# Designing a nanobody against ATP synthase subunit F

The target is subunit F of the A-type ATP synthase from Candidatus Thermoplasmatota, or possibly one domain of it. The site combines the chain's N-terminus, neighboring loops and strands, and a helix near the C-terminus.

Target sequence: MKIAVISDKDTAVGFRLAGIHHVLIPTGQPFPVFQDLIGHKDIGIVFITEPIANQMGKPLKEYRLKNDLPLIVEIPDKKGHSKEQVDFISHLIKRAVGVDIEKKEK

Starting nanobody: QVQLQESGGGLVQPGGSLRLSCAASGSTSSIIMMGWYRQVPGKERELVATILSNGRAAFADSARGRFTISRGNAKNTVYLQMNNLKPEDTAVYYCWSLSIRNLNNNTWGQGTQVTVSS

A model of the two together, with the target as the first chain:
């Protein structure tokens, strides 16, 4: 199973440093980018930054109503001054999928 | 490293049910999702079902409505309940996991055979 990401440039850098190969940065309309990506049947989960998911709008919502897969997880984009890009991406993913970062680490 | 051990496969008649289990051991605290693939001989593996650490699940169209996926109380075990089984569900079923510590490498079980036939 492969992970894919559709994000802005700054967030994409963090995901690529974390070792994810399918990281796409839309330069125009983002829904066609998503459609081309999901044509690869081995993509099981797609992380999409919230501003880009909002730009996709109703077509993305309609896709999710008809299809369970790939699993679409919306994440916040990079808000600013995070200095540890790999750690930031790890925290974003853990929060989005419900891993208890603060309580389980202790 | 994470290790995955599947169980619960076997032979069943059409319309029957099976419950597959996958137990994860090793460095399990960093697992962010688990799931099941299946492979019919001569075909590529296909994703059947997946579950996130928060319990959110998703299913392939072929499984939706017939299969459920759940986690055990310790959250290191995942179950695939397969109901109303059909001959086309015959495959080797592989447990699969993804760790936040190594997003580039999936961990796979060795597979368990499910055969649906009269």
């Amino acid at each position: 199973m492969k992970i894919a990401v559709i994000s802005d440039k700054d967030t994409a850098v963090g995901f690529r440093l974390a070792g994810i190969h399918h990281v796409l940065i839309p330069t125009g309309q983002p829904f066609p980018v998503f459609q081309d990506l999901i044509g690869h049947k081995d993509i099981g989960i797609v992380f999409i930054t919230e501003p880009i998911a909002n730009q996709m709008g109703k077509p993305l919502k309609e896709y999710r109503l008809k299809n369970d897969l790939p699993l679409i997880v919306e994440i916040p984009d990079k808000k600013g001054h995070s200095k540890e890009q790999v750690d930031f991406i790890s925290h974003l993913i853990k929060r989005a999928v419900g891993v208890d970062i603060e309580k389980k680490e202790k | 490293q994470v290790q995955l051990q599947e169980s619960g496969g076997g032979l069943v008649q059409p319309g029957g049910s099976l419950r597959l289990s996958c137990a994860a051991s090793g460095s399990t605290s960093s697992i962010i999702m688990m799931g099941w693939y299946r492979q019919v001989p001569g075909k590529e593996r296909e994703l059947v079902a997946t579950i996130l650490s928060n319990g959110r699940a998703a299913f392939a169209d072929s499984a939706r409505g017939r299969f459920t996926i759940s986690r055990g109380n310790a959250k290191n075990t995942v179950y695939l309940q397969m109901n109303n089984l059909k001959p086309e569900d015959t495959a080797v079923y592989y447990c699969w996991s993804l760790s936040i510590r190594n997003l580039n490498n999936n961990t796979w079980g060795q597979g368990t055979q499910v055969t649906v036939s009269s």

Numbering is sequential along each chain, without an antibody scheme. All structures here are models, and every effect on binding is a prediction drawn from them. Each design is compared with its parent, the best design so far.

## The CDRs and the target's nonpolar surface

The first design combines M33A in CDR1 with L103M in CDR3, and predicted affinity increases. Met33 packs against target Met1 and Ile45, whereas alanine only grazes Ile45. Met103 keeps leucine's contacts with target Ile3, Ile20 and Ile93. Binder Thr50 now reaches target Ile45, so the smaller residue may let its neighbors settle, although neither change is tested alone. Both are carried forward.

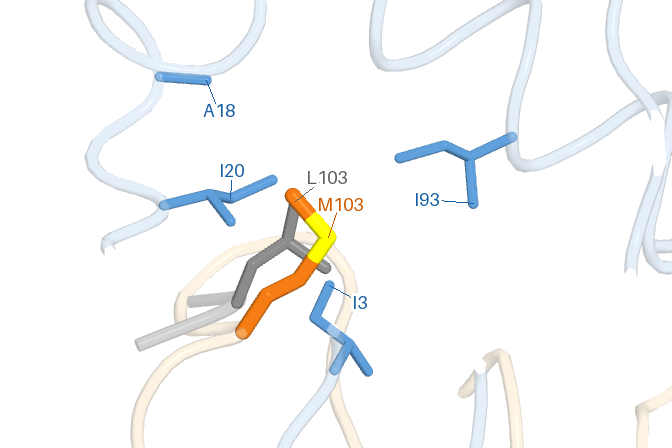
L103M beside target Ile3, Ile20 and Ile93, with the old side chain gray, the new one orange and target residues blue. In every panel, a dashed line is a polar contact in that particular model; the description keeps to bonds found in a majority of the models.

With A58I in CDR2 and N106H in CDR3, predicted affinity decreases sharply. In the parent, Ala58 lies against target Asp68, Leu69 and Leu71, and Asn106 hydrogen-bonds to the backbone of target Met1. The variant has no reliable binding geometry, so its contacts cannot show which change is responsible.

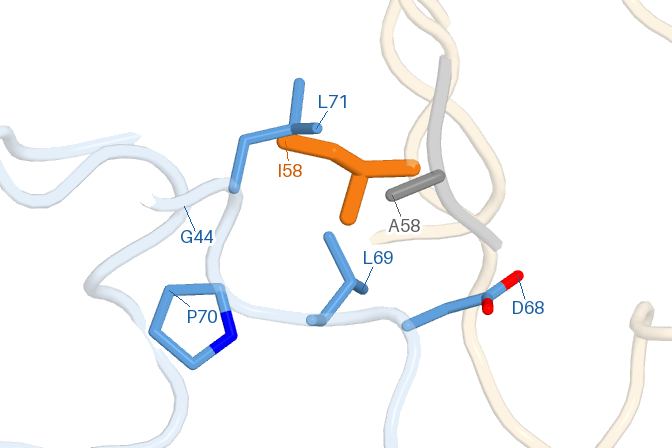
A58I, laid onto the parent's pose, near target Asp68, Leu69 and Leu71.

A58R alone has a negative predicted effect. Arginine still touches target Asp68 and Leu69, but leaves Leu71 and forms no salt bridge. Binder Thr50 and Ile32 also lose nonpolar contacts, suggesting that the long side chain costs packing here without a compensating charge pair.

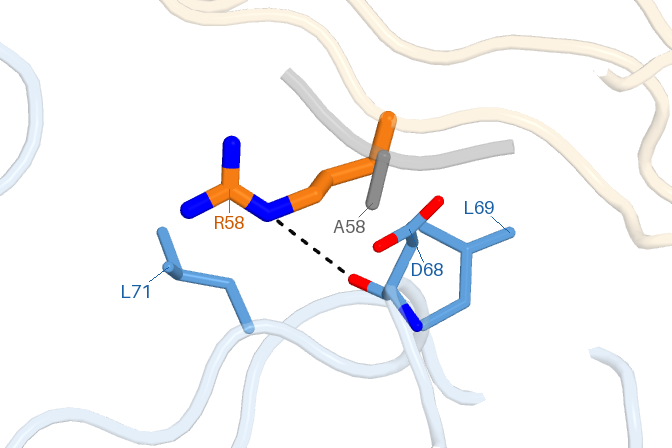
A58R near target Asp68, Leu69 and Leu71.

Predicted affinity is lower with R56F in CDR2 plus M103Y. Phe56 packs on target Leu71 and removes a likely repulsion from target Arg64, but gives up arginine's hydrogen bond to the target's Ile72 backbone. Tyr103 adds target Ala18 to methionine's contacts, while binder Ile32 loses target Ile93. The added aromatic packing apparently does not repay these losses.

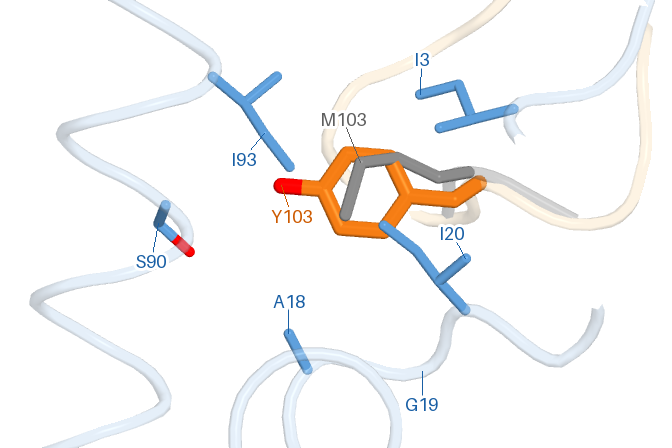
M103Y among target Ile3, Ala18, Ile20 and Ile93.

Pairing N54D in CDR2 with W96F in CDR3 increases predicted affinity. Asp54 retains the backbone hydrogen bond with target Val97, and binder Arg56 takes over asparagine's bond to the target's Ala96 backbone. Phe96 packs on target Met1, as tryptophan does. These similar contacts do not clearly explain the gain. Both changes enter the parent.

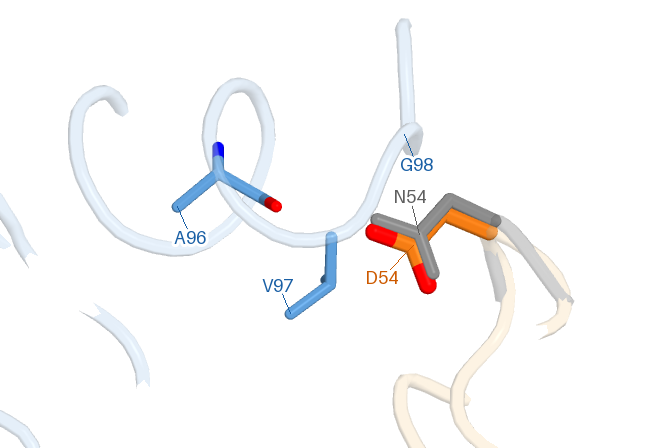
N54D beside target Ala96, Val97 and Gly98.

For I32F in CDR1 with R56W, the predicted effect is strongly negative. Ile32 packs on Ile93 and Val97 of the target helix, whereas phenylalanine meets target Ile3 and Phe47. Trp56 reaches target Leu71 but loses the bond to Ala96. Both changes give up contact with the helix, a plausible cause of the decline.

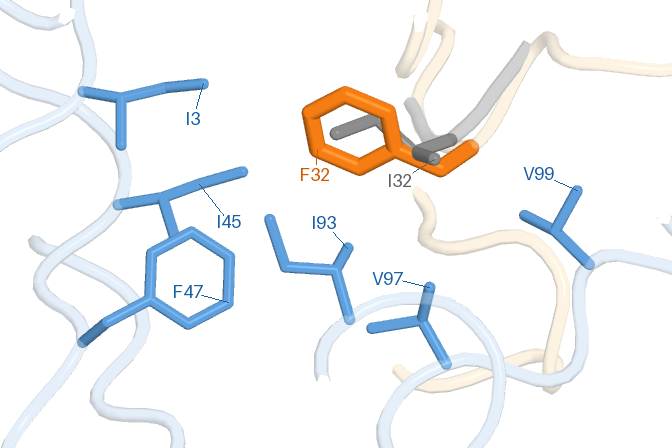
I32F with target Ile3, Phe47, Ile93 and Val97.

A33N with D54Y lowers predicted affinity. Asn33 presses on target Ile45, placing a polar amide against a nonpolar side chain. Tyr54 keeps the backbone bond with target Val97 and spreads across Ala96 and Gly98, but binder Arg56 shifts its hydrogen bond from target Ala96 to Ile72. Either the amide or this rearrangement could be costly.

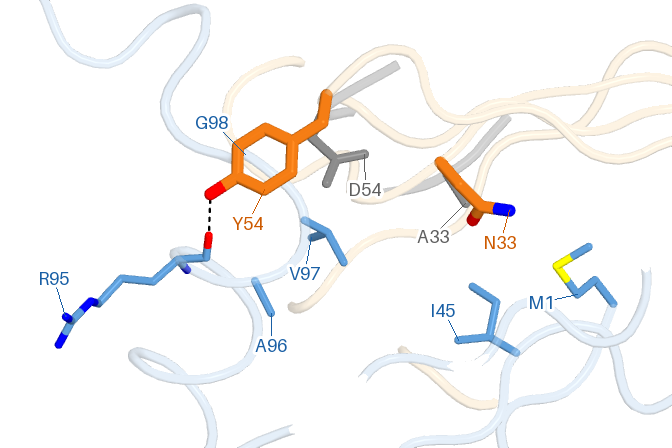
D54Y and A33N near target Met1, Ile45, Ala96, Val97 and Gly98.

## Around the target's N-terminus and helix

Predicted affinity falls steeply with S29D in CDR1 and N106R. The parent's Ser29 hydrogen-bonds to target Glu105, which an aspartate might repel. Arg106 replaces the compact amide at target Met1 with a long, charged group. Both explanations remain tentative because the complex cannot be modeled with confidence.

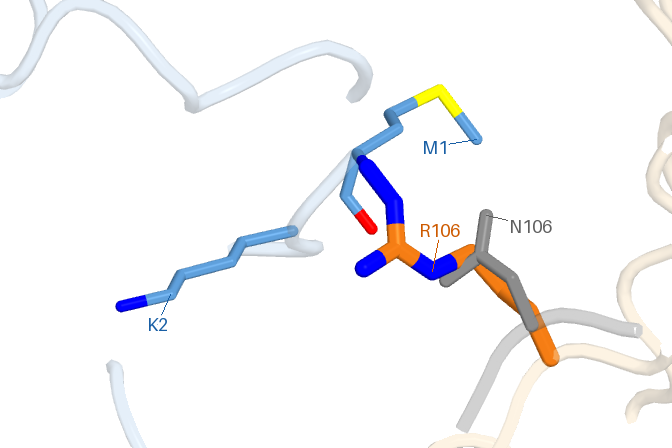
N106R near target Met1 and Lys2.

The next design carries T50G in CDR2 and F96L, and its predicted affinity is much lower. Thr50 and Phe96 both pack on target Met1. Leucine maintains that contact, but glycine hardly reaches it, and binder Phe59 loses its backbone bond to target Asp68. Shrinking both residues probably leaves the methionine poorly enclosed.

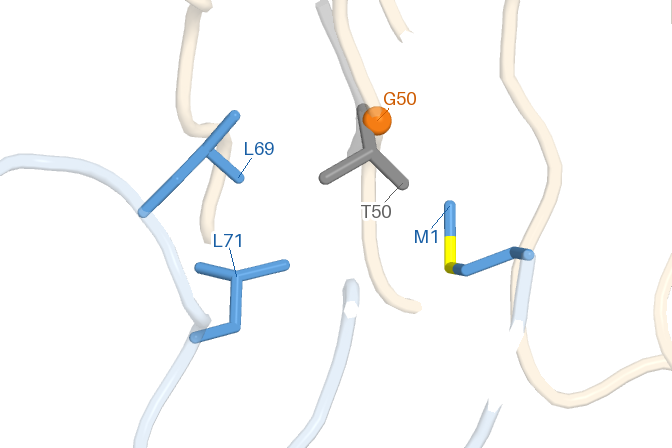
T50G with target Met1, Leu69 and Leu71.

Two CDR3 changes, I100Y and N104Y, together have a large negative predicted effect. In the parent, Ile100 rests on target Ser90, Ile93 and Lys94, while Asn104 bonds to the target's Gly19 backbone. Tyrosines may be too bulky for these places, though no dependable pose is available to check.

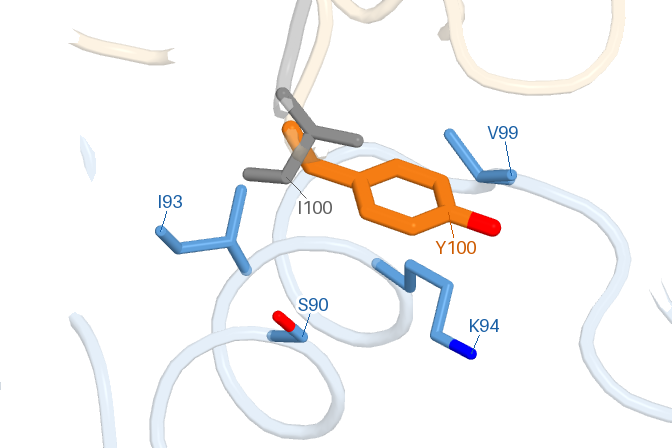
I100Y near target Ser90, Ile93 and Lys94.

Combining A58F with F96W greatly decreases predicted affinity. The nanobody's placement becomes uncertain. Earlier designs accommodate Trp96 against target Met1, so suspicion falls on the rigid ring replacing Ala58 beside target Asp68, Leu69 and Leu71, but the pair does not isolate it.

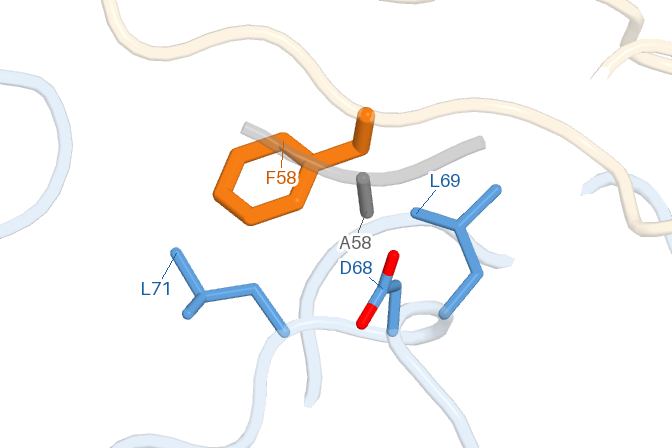
A58F near target Asp68, Leu69 and Leu71.

## CDR2 and CDR3 at the target's loops

A58R is tried on the present parent, and predicted affinity increases. Arginine again leaves target Leu71, but now forms a salt bridge with Asp68. Framework Tyr37 also trades its hydrogen bond to target Met1 for bonds to the Lys2 and Asp42 backbones. Only N54D and W96F distinguish this background from the earlier one, so arginine's value seems to depend on a pose that allows the charge pair. Arg58 is carried forward.

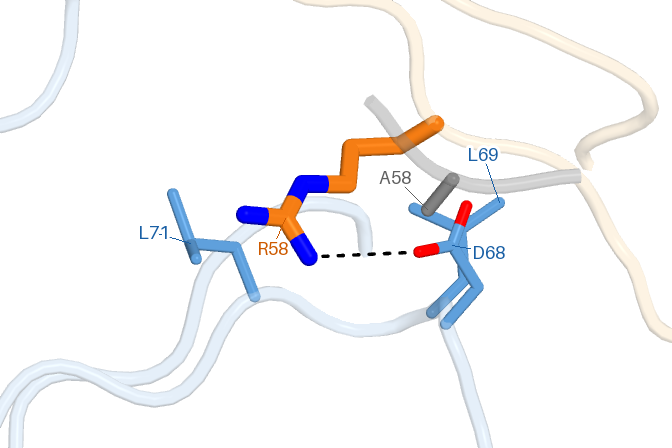
A58R alongside target Asp68, Leu69 and Leu71.

With N106G alone, predicted affinity is far lower. Glycine removes the side chain that packs on target Met1 and hydrogen-bonds to its backbone, and no convincing complex emerges. This single change suggests that Asn106 helps anchor CDR3.

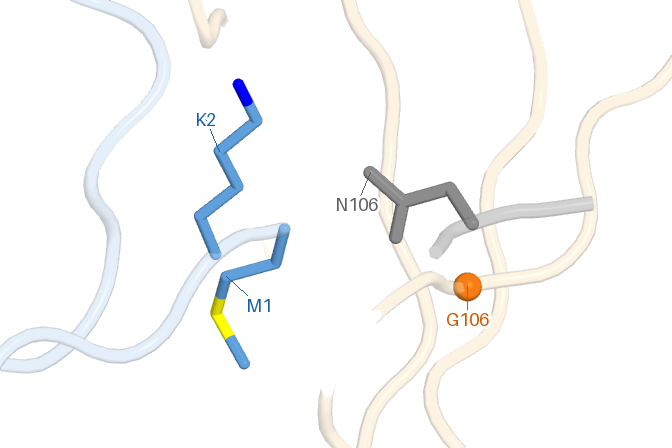
N106G near target Met1 and Lys2.

The CDR2 pair L52F and F59D sharply decreases predicted affinity. Phe52 extends leucine's contact with target Val97 to Met1, Ile45 and Leu71. Asp59 preserves the backbone bond to target Asp68 but brings two negative charges together. Framework Tyr37 and Glu44 also lose bonds to target Lys2 and His40. Repulsion, crowding or both may outweigh the extra packing.

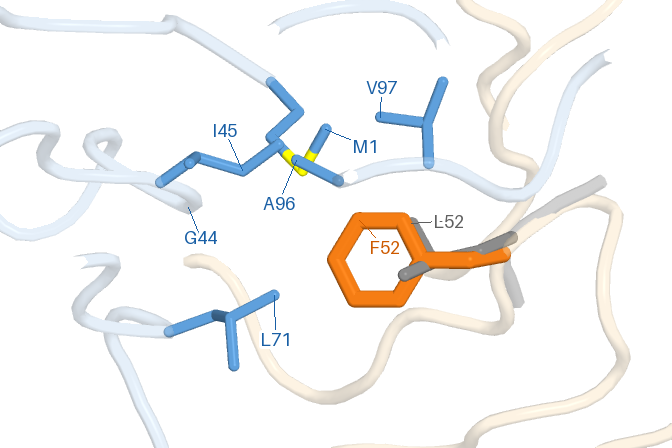
L52F among target Met1, Ile45, Leu71 and Val97.

When L52F is paired with N106I, the predicted effect is strongly negative. No trustworthy pose shows where the ring goes. Isoleucine cannot make asparagine's side-chain hydrogen bond to target Met1, which may account for the loss, so Phe52 cannot be judged separately.

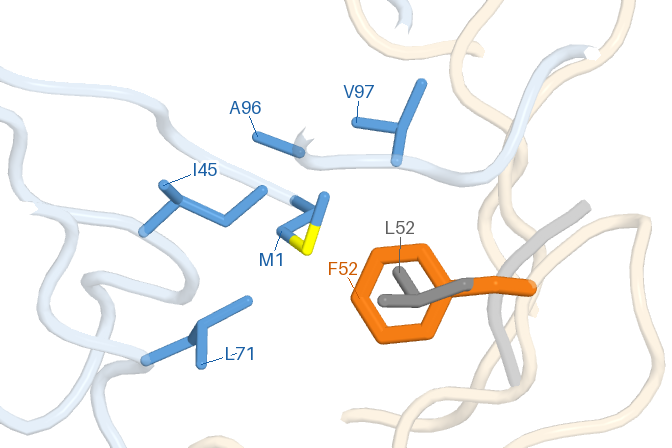
L52F, laid onto the parent's pose, near target Met1, Ile45, Leu71 and Val97.

D54Q causes a large decrease in predicted affinity. Glutamine keeps aspartate's contact with target Gly98 and even adds a hydrogen bond to its backbone. Farther away, however, binder Ala33, Tyr37 and Glu44 lose interactions with target Met1, Lys2 and His40, respectively. The longer, neutral side chain may shift the whole binder, so a local gain can mislead.

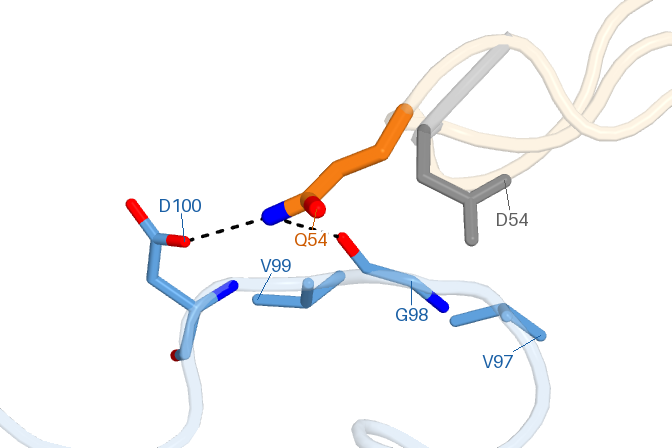
D54Q beside target Val97, Gly98 and Val99.

Predicted affinity is also much lower with N106Y. A large ring replaces the amide at target Met1, and the binding mode is left unresolved. Since glycine fares poorly too, asparagine's particular size and hydrogen bonding probably both matter.

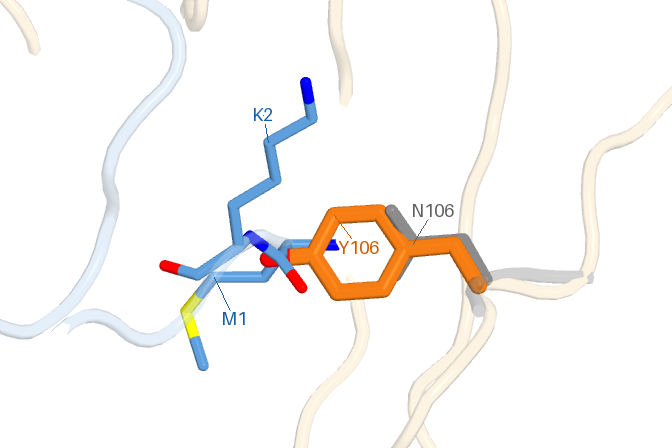
N106Y, laid onto the parent's pose, near target Met1 and Lys2.

R58K with F59I has a strongly negative predicted effect. Lysine keeps the positive charge, yet bonds to the target's Arg64 backbone instead of forming the salt bridge with Asp68. Ile59 only brushes the loop and loses the backbone bond to target Asp68. Losing both polar links probably loosens this edge of the interface.

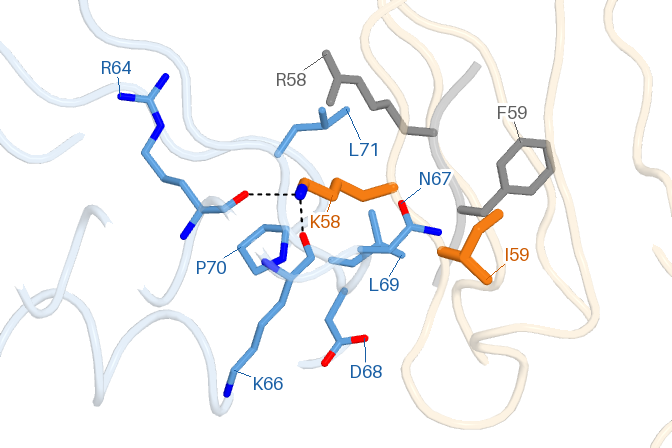
R58K and F59I near target Arg64, Asp68, Leu69 and Leu71.

## What this target favors

The best design carries M33A, N54D, A58R, W96F and L103M. Its predicted affinity is much higher than that of the starting nanobody, and its interface is modeled with moderate confidence.

Final nanobody: QVQLQESGGGLVQPGGSLRLSCAASGSTSSIIAMGWYRQVPGKERELVATILSDGRARFADSARGRFTISRGNAKNTVYLQMNNLKPEDTAVYYCFSLSIRNMNNNTWGQGTQVTVSS

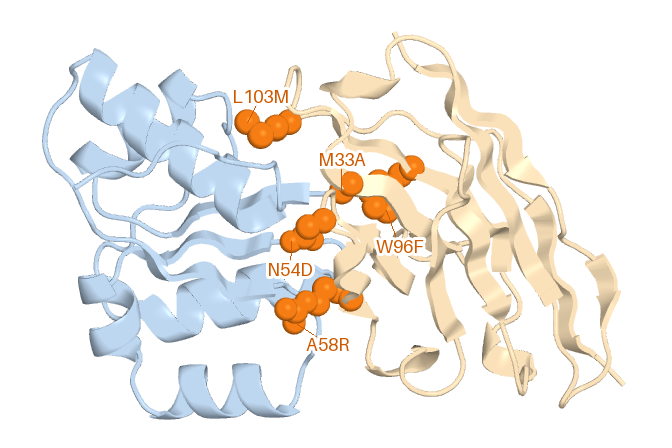
The final complex, with the target pale blue, the binder pale orange and side chains that differ from the start as orange spheres.

The predictions favor a close fit around target Met1, using a small Ala33, the side chains of Thr50, Phe96 and Leu98, and hydrogen bonds from Tyr37 and Asn106 to the target backbone. Every design that replaces Asn106 loses a reliable pose. At the target's Ile20, Ile93 and Val97, they favor the binder's aliphatic Ile32 and Leu52 and flexible Met103.

Around this core, the models prefer a short Asp54 by target Gly98, Arg56 and Asn104 bonding to the target backbone, and Arg58 wherever it can pair with target Asp68, supported by the backbone of Phe59. They disfavor extra aromatic bulk, a negative charge beside target Asp68, and packing gained at the expense of polar links. Because many changes come in pairs, the single-change evidence is limited to binder positions 54, 58 and 106.